Scientist: What surface does this nanobody cover on its target, Enhancer of rudimentary homolog from Tieghemiomyces parasiticus?

The target sequence is: MGNHTILLVQPKDSSTRTYYDFANVSLMCEAITAMYERRLKKLNPRSEHINYHIDDLRKFIDNFSDISALVFNAQTVSYLPHDREWIKNSIYNHLKRLAQK

The starting nanobody is: QVQLQESGGGLVQPGGSLRLSCAASGFTLGNYFMRWYRQAPGEEREFVAFINSIIDEINYADSVKGRFTISRDNGKNTLYLQMNSLKPEDTAVYFCVARSITRPRSWGQGTQVTVSS

The predicted pose of the binder on its target:
């Protein structure tokens, strides 16, 4: 079973704050990568090819004024906070696991 | 929607070489986790190689390491498997498989490789 995950984002100023929730960390990672892929498609609408490296995705995450995650921990019955670097590492590991499936 | 078509299979003598191609339409191969599988008659499908260009990761089954090379050409939207030093035990139907982060696996139709004298 996964742990309920809340992604907190502020792309620009405080008026852009919002959140998303997911059944687990893997779904959060999938959503962030999908956000980036949609941005690439909008920037290059004529291209049949979207190609990126993990460093490009890390830069995308770094461009948010603020980004963090809250992950439910069943043992403490509480949400544990995680910073931008943890999110980047989670996405890397997610992409690595998907390639092995 | 990704569609995959393998080609390049055939009959080859032991010690020979073949290059398999997998043509993809729809999305670039760079955003797909790409694999080669193979299946001999009466056997289960066997992993051969995968490539994850997003994180620069390539891996091979132990049985093919040093003999097979997986690669891709983004300009032609094509995945390759260079097979050198072929052995009779490499005889199988070879399948290209792709998936993206948000889409289920797509399988090609397969291409037959036969290594026999």
């Amino acid at each position: 079973m996964g742990n309920h995950t809340i992604l907190l984002v502020q792309p620009k100023d405080s008026s852009t704050r919002t959140y998303y929730d997911f059944a687990n960390v893997s779904l959060m990672c999938e959503a962030i990568t999908a956000m980036y892929e949609r941005r690439l498609k909008k920037l290059n609408p004529r291209s049949e090819h979207i190609n990126y490296h993990i460093d490009d995705l890390r830069k995308f995450i770094d461009n948010f004024s603020d980004i963090s995650a809250l992950v439910f921990n069943a043992q403490t019955v509480s949400y544990l906070p995680h910073d931008r670097e943890w999110i980047k590492n989670s996405i890397y590991n997610h992409l690595k696991r998907l390639a092995q499936k | 929607q990704v569609q995959l078509q393998e080609s390049g299979g055939g009959l080859v003598q032991p010690g020979g070489s073949l290059r398999l191609s997998c043509a993809a339409s729809g999305f670039t191969l760079g955003n797909y986790f790409m694999r080669w599988y193979r299946q001999a008659p009466g056997e289960e499908r066997e992993f051969v190689a995968f490539i994850n260009s997003i994180i620069d990761e390539i891996n091979y089954a132990d049985s093919v390491k040093g003999r097979f090379t997986i690669s891709r050409d983004n300009g032609k939207n094509t995945l390759y498997l260079q097979m050198n030093s072929l052995k009779p035990e490499d005889t199988a139907v070879y399948f290209c498989v792709a998936r993206s982060i948000t889409r289920p696996r797509s399988w090609g139709q397969g291409t037959q490789v036969t290594v026999s004298s």

Colleague: It covers a target loop around I50 and Y52, neighbouring helix residues T33 and I54, and the end of the chain from Y92 to K101. Numbering is sequential along each chain, with no antibody scheme. All structures and outcomes here come from computation rather than experiment.

Scientist: Each trial changes the best binder so far, the incumbent. Is G30→E + T102→V an upgrade on the start?

Colleague: No, a predicted downgrade. In CDR1, G30 grazes target I50 and N51, while T102 in CDR3 has no steady partner. The variant can't be placed reliably, so contacts don't explain the loss.

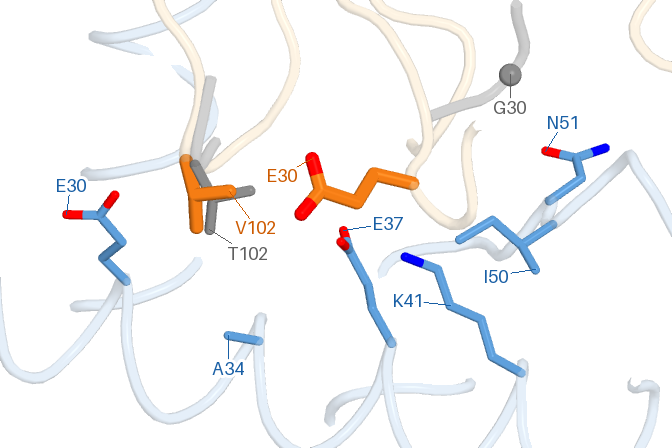
G30→E + T102→V laid onto the earlier pose, with old side chains gray, new ones orange, and target residues, including I50 and N51, blue. Each close-up shows one of several predicted models, with close polar atoms joined by dashes; only those that persist from model to model count as bonds in the text.

Scientist: Is the I55→P + E57→R variant worse at binding than the incumbent?

Colleague: Yes, far worse in the prediction. In CDR2, I55 rests against target I54, Y92 and K96, and E57 forms a salt bridge with that lysine. The new pose is uncertain, but proline may distort the loop, and arginine would bring like charges together.

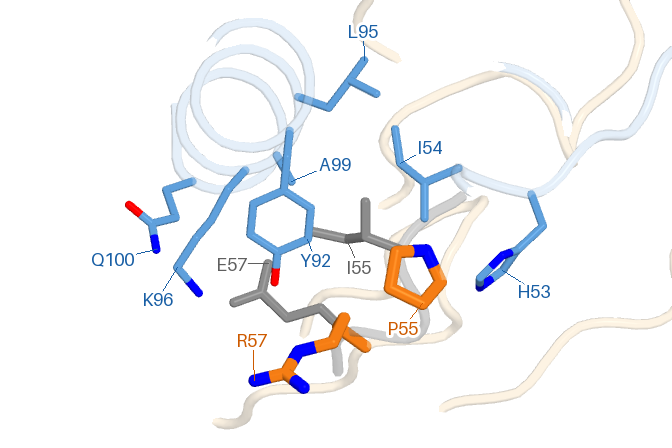
I55→P + E57→R laid onto the earlier pose, near target I54, Y92 and K96.

Scientist: Is G30→S + I101→A a stronger or weaker binder?

Colleague: Neither, it's predicted about on par, so the start stays. S30 gains a hydrogen bond to target N51. In CDR3, I101 packs against target T33, L95 and L98, which the smaller alanine only brushes. A gain and a loss may cancel.

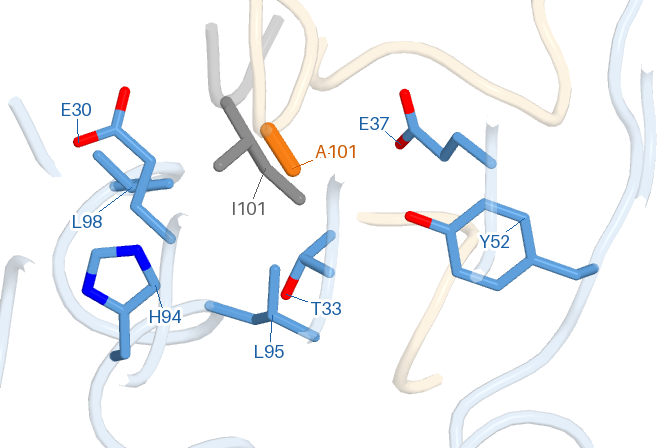
I101→A beside target T33, L95 and L98.

Scientist: Is S53→I + I101→V a gain-of-affinity pair?

Colleague: Yes, predicted affinity improves, making this the incumbent. Position 53 in CDR2 only skims target Y52 and H53, before and after. V101 keeps the packing against target T33 and L98, though not L95. Valine seems large enough for this patch, but the contacts don't explain the gain.

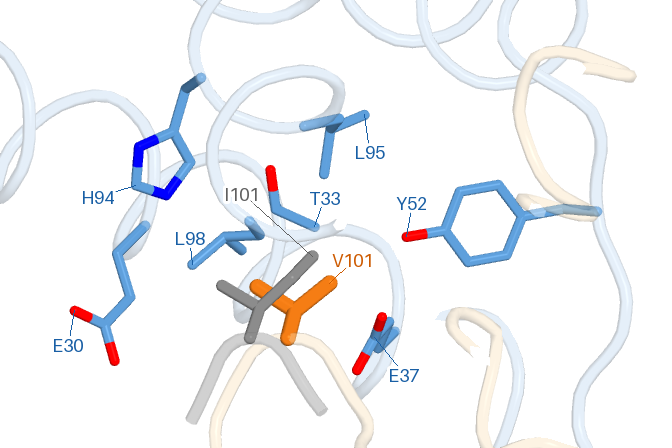
I101→V beside target T33, L95 and L98.

Scientist: Would F27→M + R99→K bind more weakly than the incumbent, or more strongly?

Colleague: More weakly, by prediction. F27 in CDR1 lightly touches target E48, as R99 in CDR3 does target L98 and K101. With such faint contacts and no dependable pose for the variant, the cause is unclear.

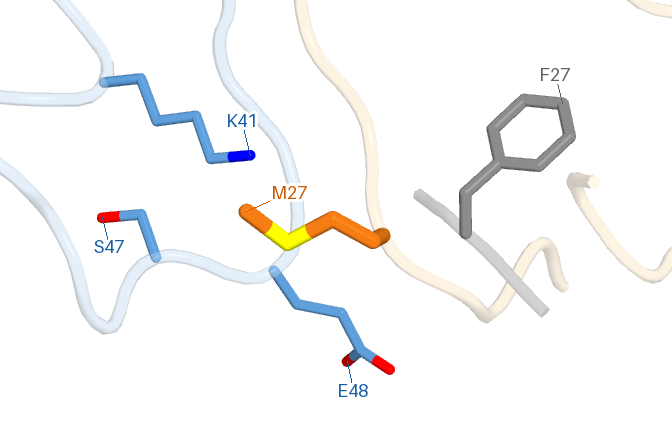
F27→M near target K41, S47 and E48.

Scientist: Is G30→F + Y32→M an upgrade?

Colleague: Yes, a large predicted upgrade, and both CDR1 changes carry forward. Where glycine offers no side chain, F30 lies against target E37, L40, I50 and Y52. M32 gives up the tyrosine's hydrogen bond to the target I50 backbone, but keeps target Y52 and adds N51. Binder L29 also gains packing with target K41 and a backbone hydrogen bond with target E48, while binder I53 meets target N51. The phenyl ring plausibly fills space between the target's helix and loop, though neither change is tested alone.

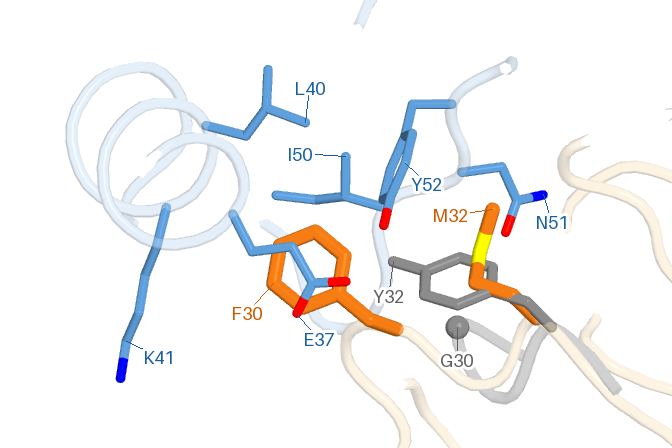
G30→F + Y32→M with target E37, L40, I50, N51 and Y52.

Scientist: Is the F33→M + R103→G variant worse at binding?

Colleague: Yes, it's computed to be far worse. In CDR1, F33 covers target L95, L98 and A99, while M33 holds only L98. Binder F50 loses target Q100, despite new packing elsewhere. Position 103 in CDR3 has no stable contact either way, though glycine could loosen that loop.

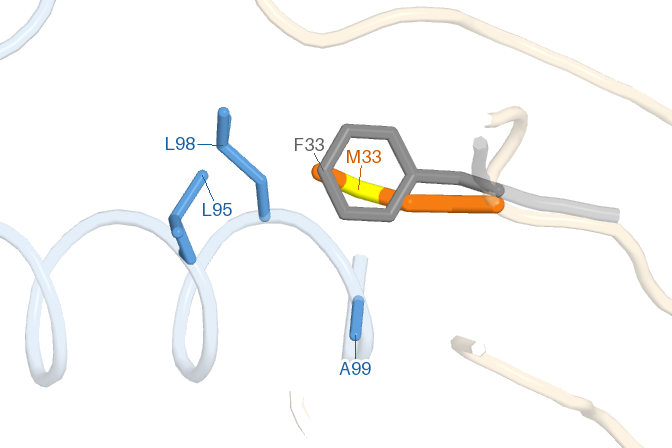
F33→M facing target L95, L98 and A99.

Scientist: Is F33→M + F50→L + R105→P a stronger or weaker binder?

Colleague: Stronger, as modelled, and it becomes the incumbent. This time M33 reaches target L95, L98 and A99, so its fit seems to depend on the accompanying changes. L50 in CDR2 keeps the phenylalanine's contacts with target A99 and Q100. P105 in CDR3 loses a hydrogen bond to the target K101 backbone, but binder R35, I55 and R99 gain packing with target K101, L95 and L98, respectively. The binder may sit more snugly on the helix end.

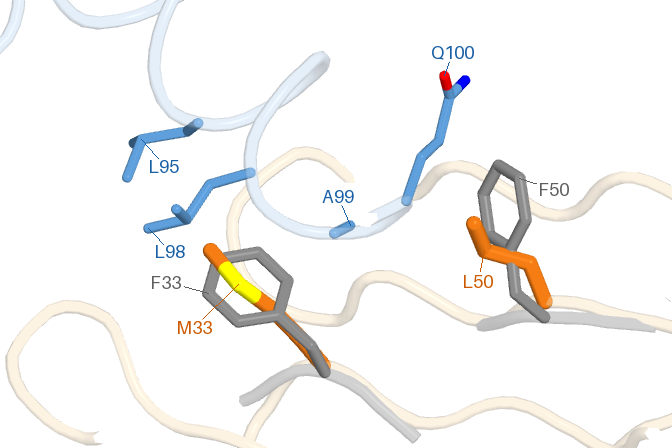
F33→M and F50→L against target L95, L98, A99 and Q100.

Scientist: Does F30→L + I54→Y + E57→D bring a gain of affinity?

Colleague: No, it sharply reduces predicted affinity. L30 leaves the phenylalanine's site for target H49 and N51, and other CDR1 contacts fall away. In CDR2, Y54 keeps the backbone hydrogen bond to target I54 but loses packing with target I54 and L95. The shorter D57 retains the salt bridge to target K96 without lying against it. Lost nonpolar contact is a likely cost.

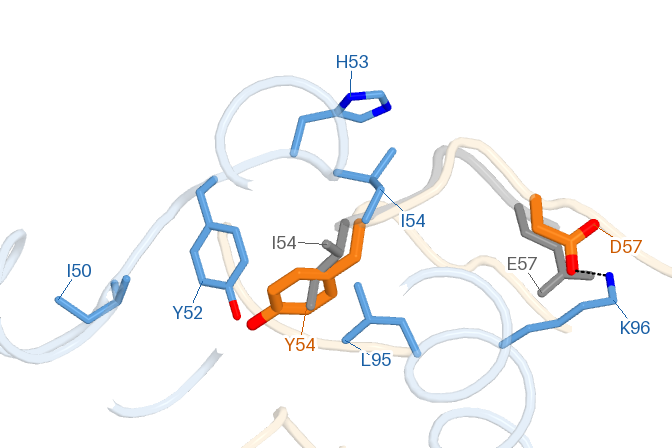
I54→Y and E57→D near target Y52, I54, L95 and K96.

Scientist: Would F30→I + I54→N + T102→S bind more weakly or more strongly?

Colleague: Much more weakly, the prediction says, with no trustworthy pose. Binder I54 normally nestles against target Y52, I54 and L95, a hydrophobic patch that probably suits asparagine poorly. The changes also remove the F30 ring and trim T102, which meets target A34.

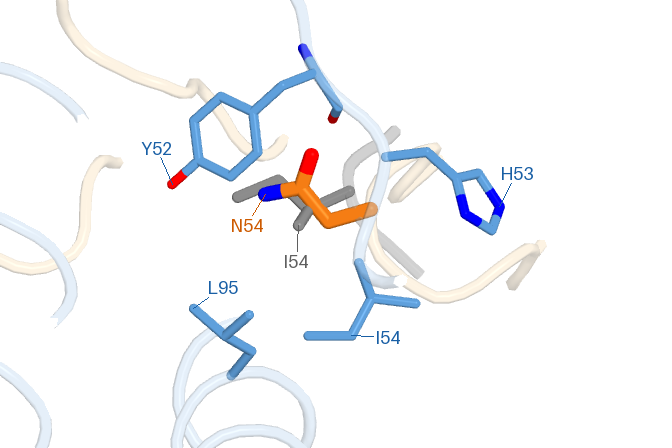
I54→N beside target Y52, I54 and L95.

Scientist: Is F30→G + L50→R an upgrade?

Colleague: No, a steep predicted downgrade. G30 merely brushes target H49 and I50, and binder L29 and M32 lose contacts, although binder N31 gains some. R50 still lies against target A99 and Q100. The emptied ring site is a plausible cause, but the new charge may cost something too.

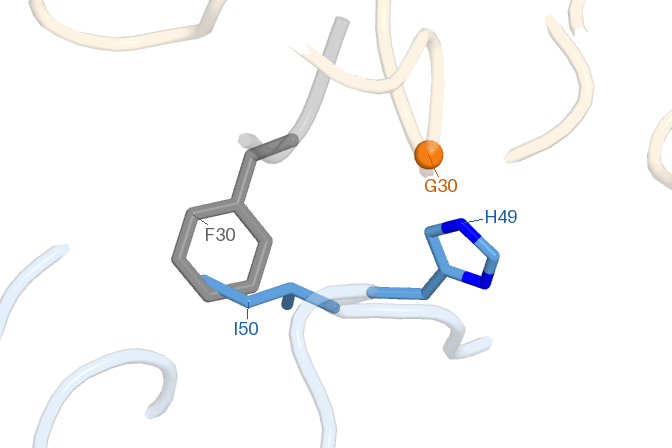
F30→G near target H49 and I50, with the old binder laid onto the new pose.

Scientist: Is the M33→F + L50→F + D56→G variant worse at binding?

Colleague: Yes, predicted binding is far worse. Both restored phenylalanines reach the same target residues as M33 and L50. In CDR2, G56 loses the aspartate's hydrogen bond to target H53, while binder I55 and R99 stop packing against target I54 and L98, respectively. The missing bond, a floppier loop or the bulkier rings could each contribute.

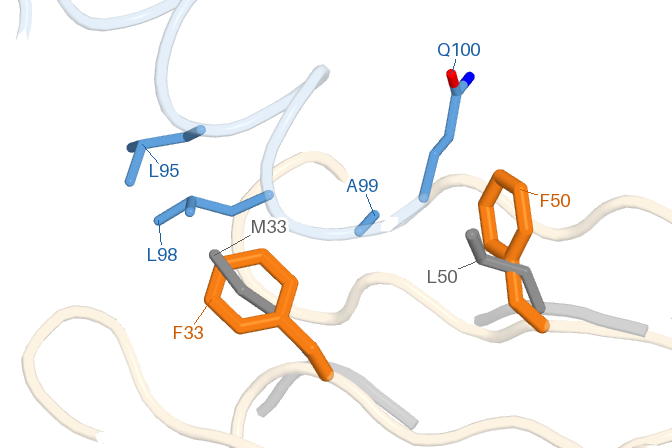
M33→F and L50→F against target L95, L98, A99 and Q100.

Scientist: Is T28→E + S100→E a stronger or weaker binder?

Colleague: Weaker, by prediction. In CDR1, E28 trades the threonine's hydrogen bond to the target E48 backbone for packing and a salt bridge with target K41, and binder L29 loses target E48. In CDR3, E100 gives up a glancing touch on target L98. The new charge pair apparently doesn't repay those losses.

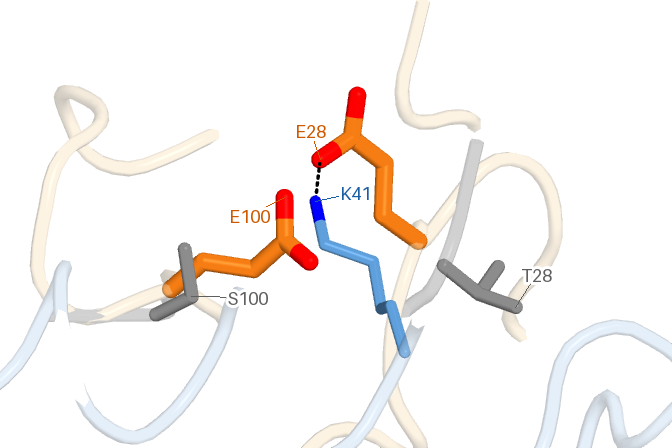
T28→E + S100→E with target K41, the old binder laid onto the new pose.

Scientist: Is R35→Y + D56→Y a gain-of-affinity pair?

Colleague: No, computed affinity drops heavily. R35 in CDR1 hydrogen-bonds to the backbone of target A99, Q100 and K101, and arginine suits the free carbonyls at a helix end. Tyrosine probably can't reproduce that network, and D56's bond to target H53 is at risk too. The variant's placement is unresolved.

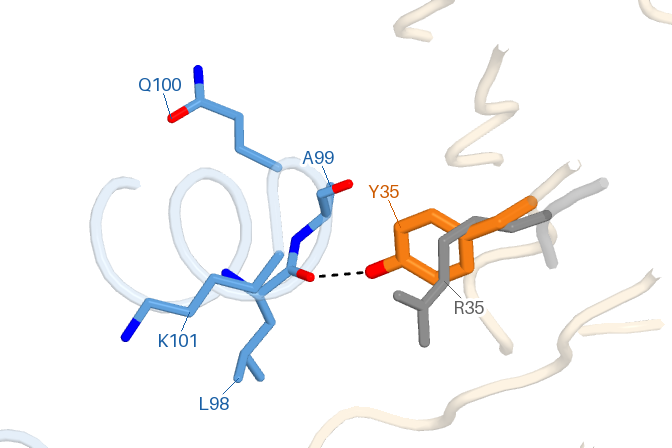
R35→Y near target A99, Q100 and K101.

Scientist: Would F30→N + I54→N + D56→G bind more weakly or more strongly?

Colleague: It's expected to bind much more weakly. No reliable pose emerges, but the hydrophobic side chains flanking target Y52 both turn polar, and target H53 loses its aspartate partner. That probably undermines the hold on the target loop.

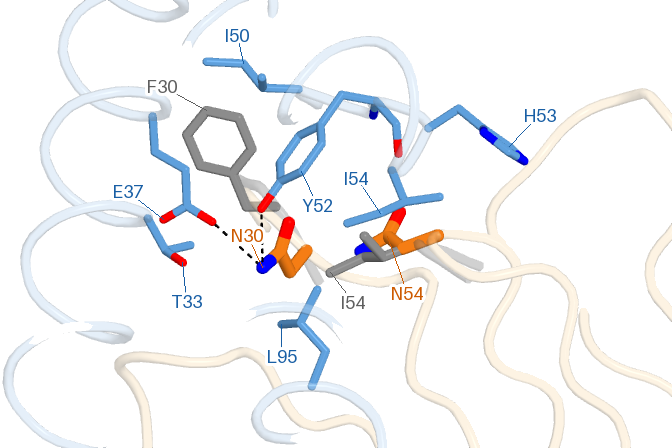
F30→N and I54→N near target I50, Y52, I54 and L95.

Scientist: Is L50→H + E57→H an upgrade?

Colleague: No, a modelled downgrade. H50 keeps target A99 but not Q100. H57, likely uncharged, loses the salt bridge and only grazes target K96. Binder I54 gains target H53, but binder M33 and R35 lose contacts, suggesting a looser seat on the helix end.

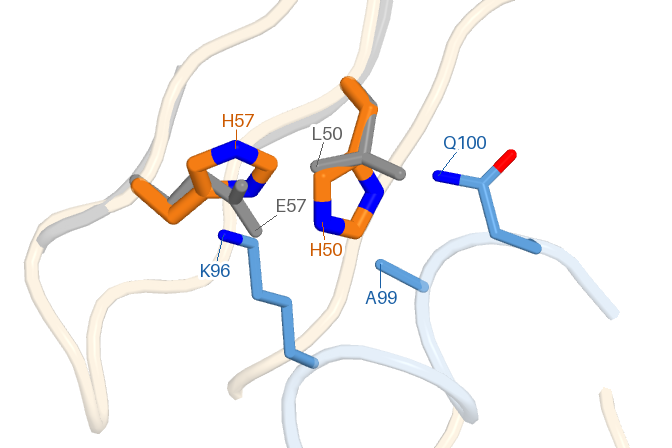
L50→H + E57→H beside target K96, A99 and Q100.

Scientist: Is the F30→S + I53→S + R99→K variant worse at binding?

Colleague: Yes, far worse as predicted. Of the ring's contacts, S30 keeps only a faint one with target I50, and binder T28 and M32 disengage from the target loop. Position 53 stays peripheral. K99 loses the arginine's packing with target L98 and its hydrogen bond to the target K101 backbone, so charge alone seems a poor substitute.

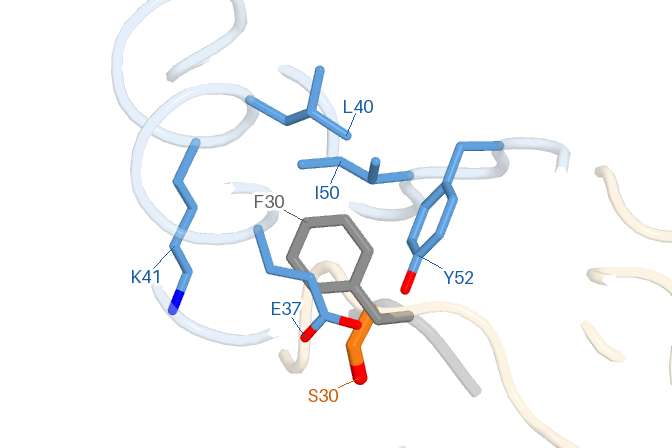
F30→S with target E37, L40, K41, I50 and Y52.

Scientist: Does I55→M + R99→K + T102→E bring a gain of affinity?

Colleague: No, predicted affinity falls steeply. In the incumbent, I55 fits against target I54, Y92, L95 and K96, R99 holds target L98 and K101, and T102 meets target A34. Altered shape or charge could disturb any of these, but without a credible pose the cause stays open.

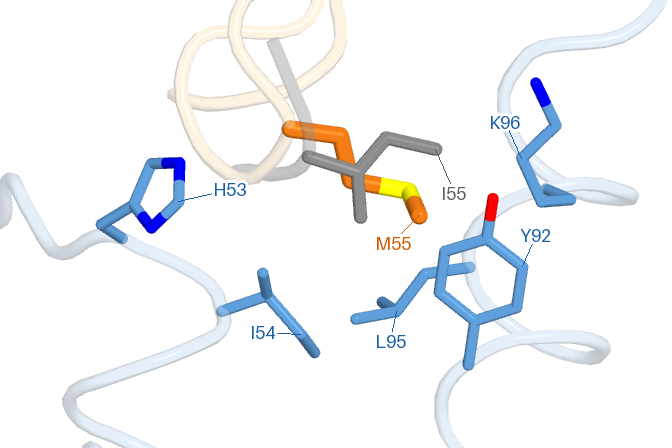
I55→M near target I54, Y92, L95 and K96.

Scientist: Which design comes out best overall?

Colleague: The one carrying G30→F + Y32→M + F33→M + F50→L + S53→I + I101→V + R105→P. It is predicted to bind far better than the start, with a confidently modelled interface.

Its sequence is: QVQLQESGGGLVQPGGSLRLSCAASGFTLFNMMMRWYRQAPGEEREFVALINIIIDEINYADSVKGRFTISRDNGKNTLYLQMNSLKPEDTAVYFCVARSVTRPPSWGQGTQVTVSS

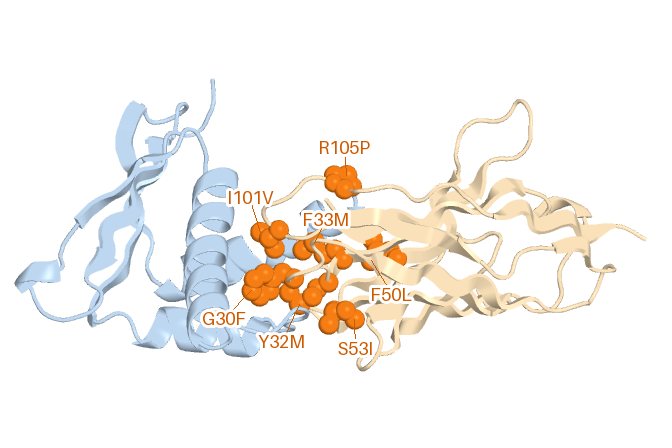
The final complex, with the target pale blue, the binder pale orange and side chains that differ from the start as orange spheres.

Scientist: So what does this target want from a binder?

Colleague: The changes come in groups, so individual preferences are inferences. The predictions favor phenylalanine at binder position 30, between the target helix at E37 to K41 and the loop at I50 and Y52, with binder L29 and M32 alongside. They favor branched hydrophobic side chains at binder 54 and 55 against target I54 and L95. Along the target's final helix, moderately sized nonpolar residues fit well: binder M33, L50 and V101.

Around that core, they favor arginines at binder 35 and 99 for the target's terminal backbone, glutamate at 57 for target K96, aspartate at 56 for target H53, and threonine at 28 for the target E48 backbone. They disfavor combinations that remove the ring at 30, put polar residues at 50 or 54, or give up those hydrogen bonds, even in exchange for a new salt bridge.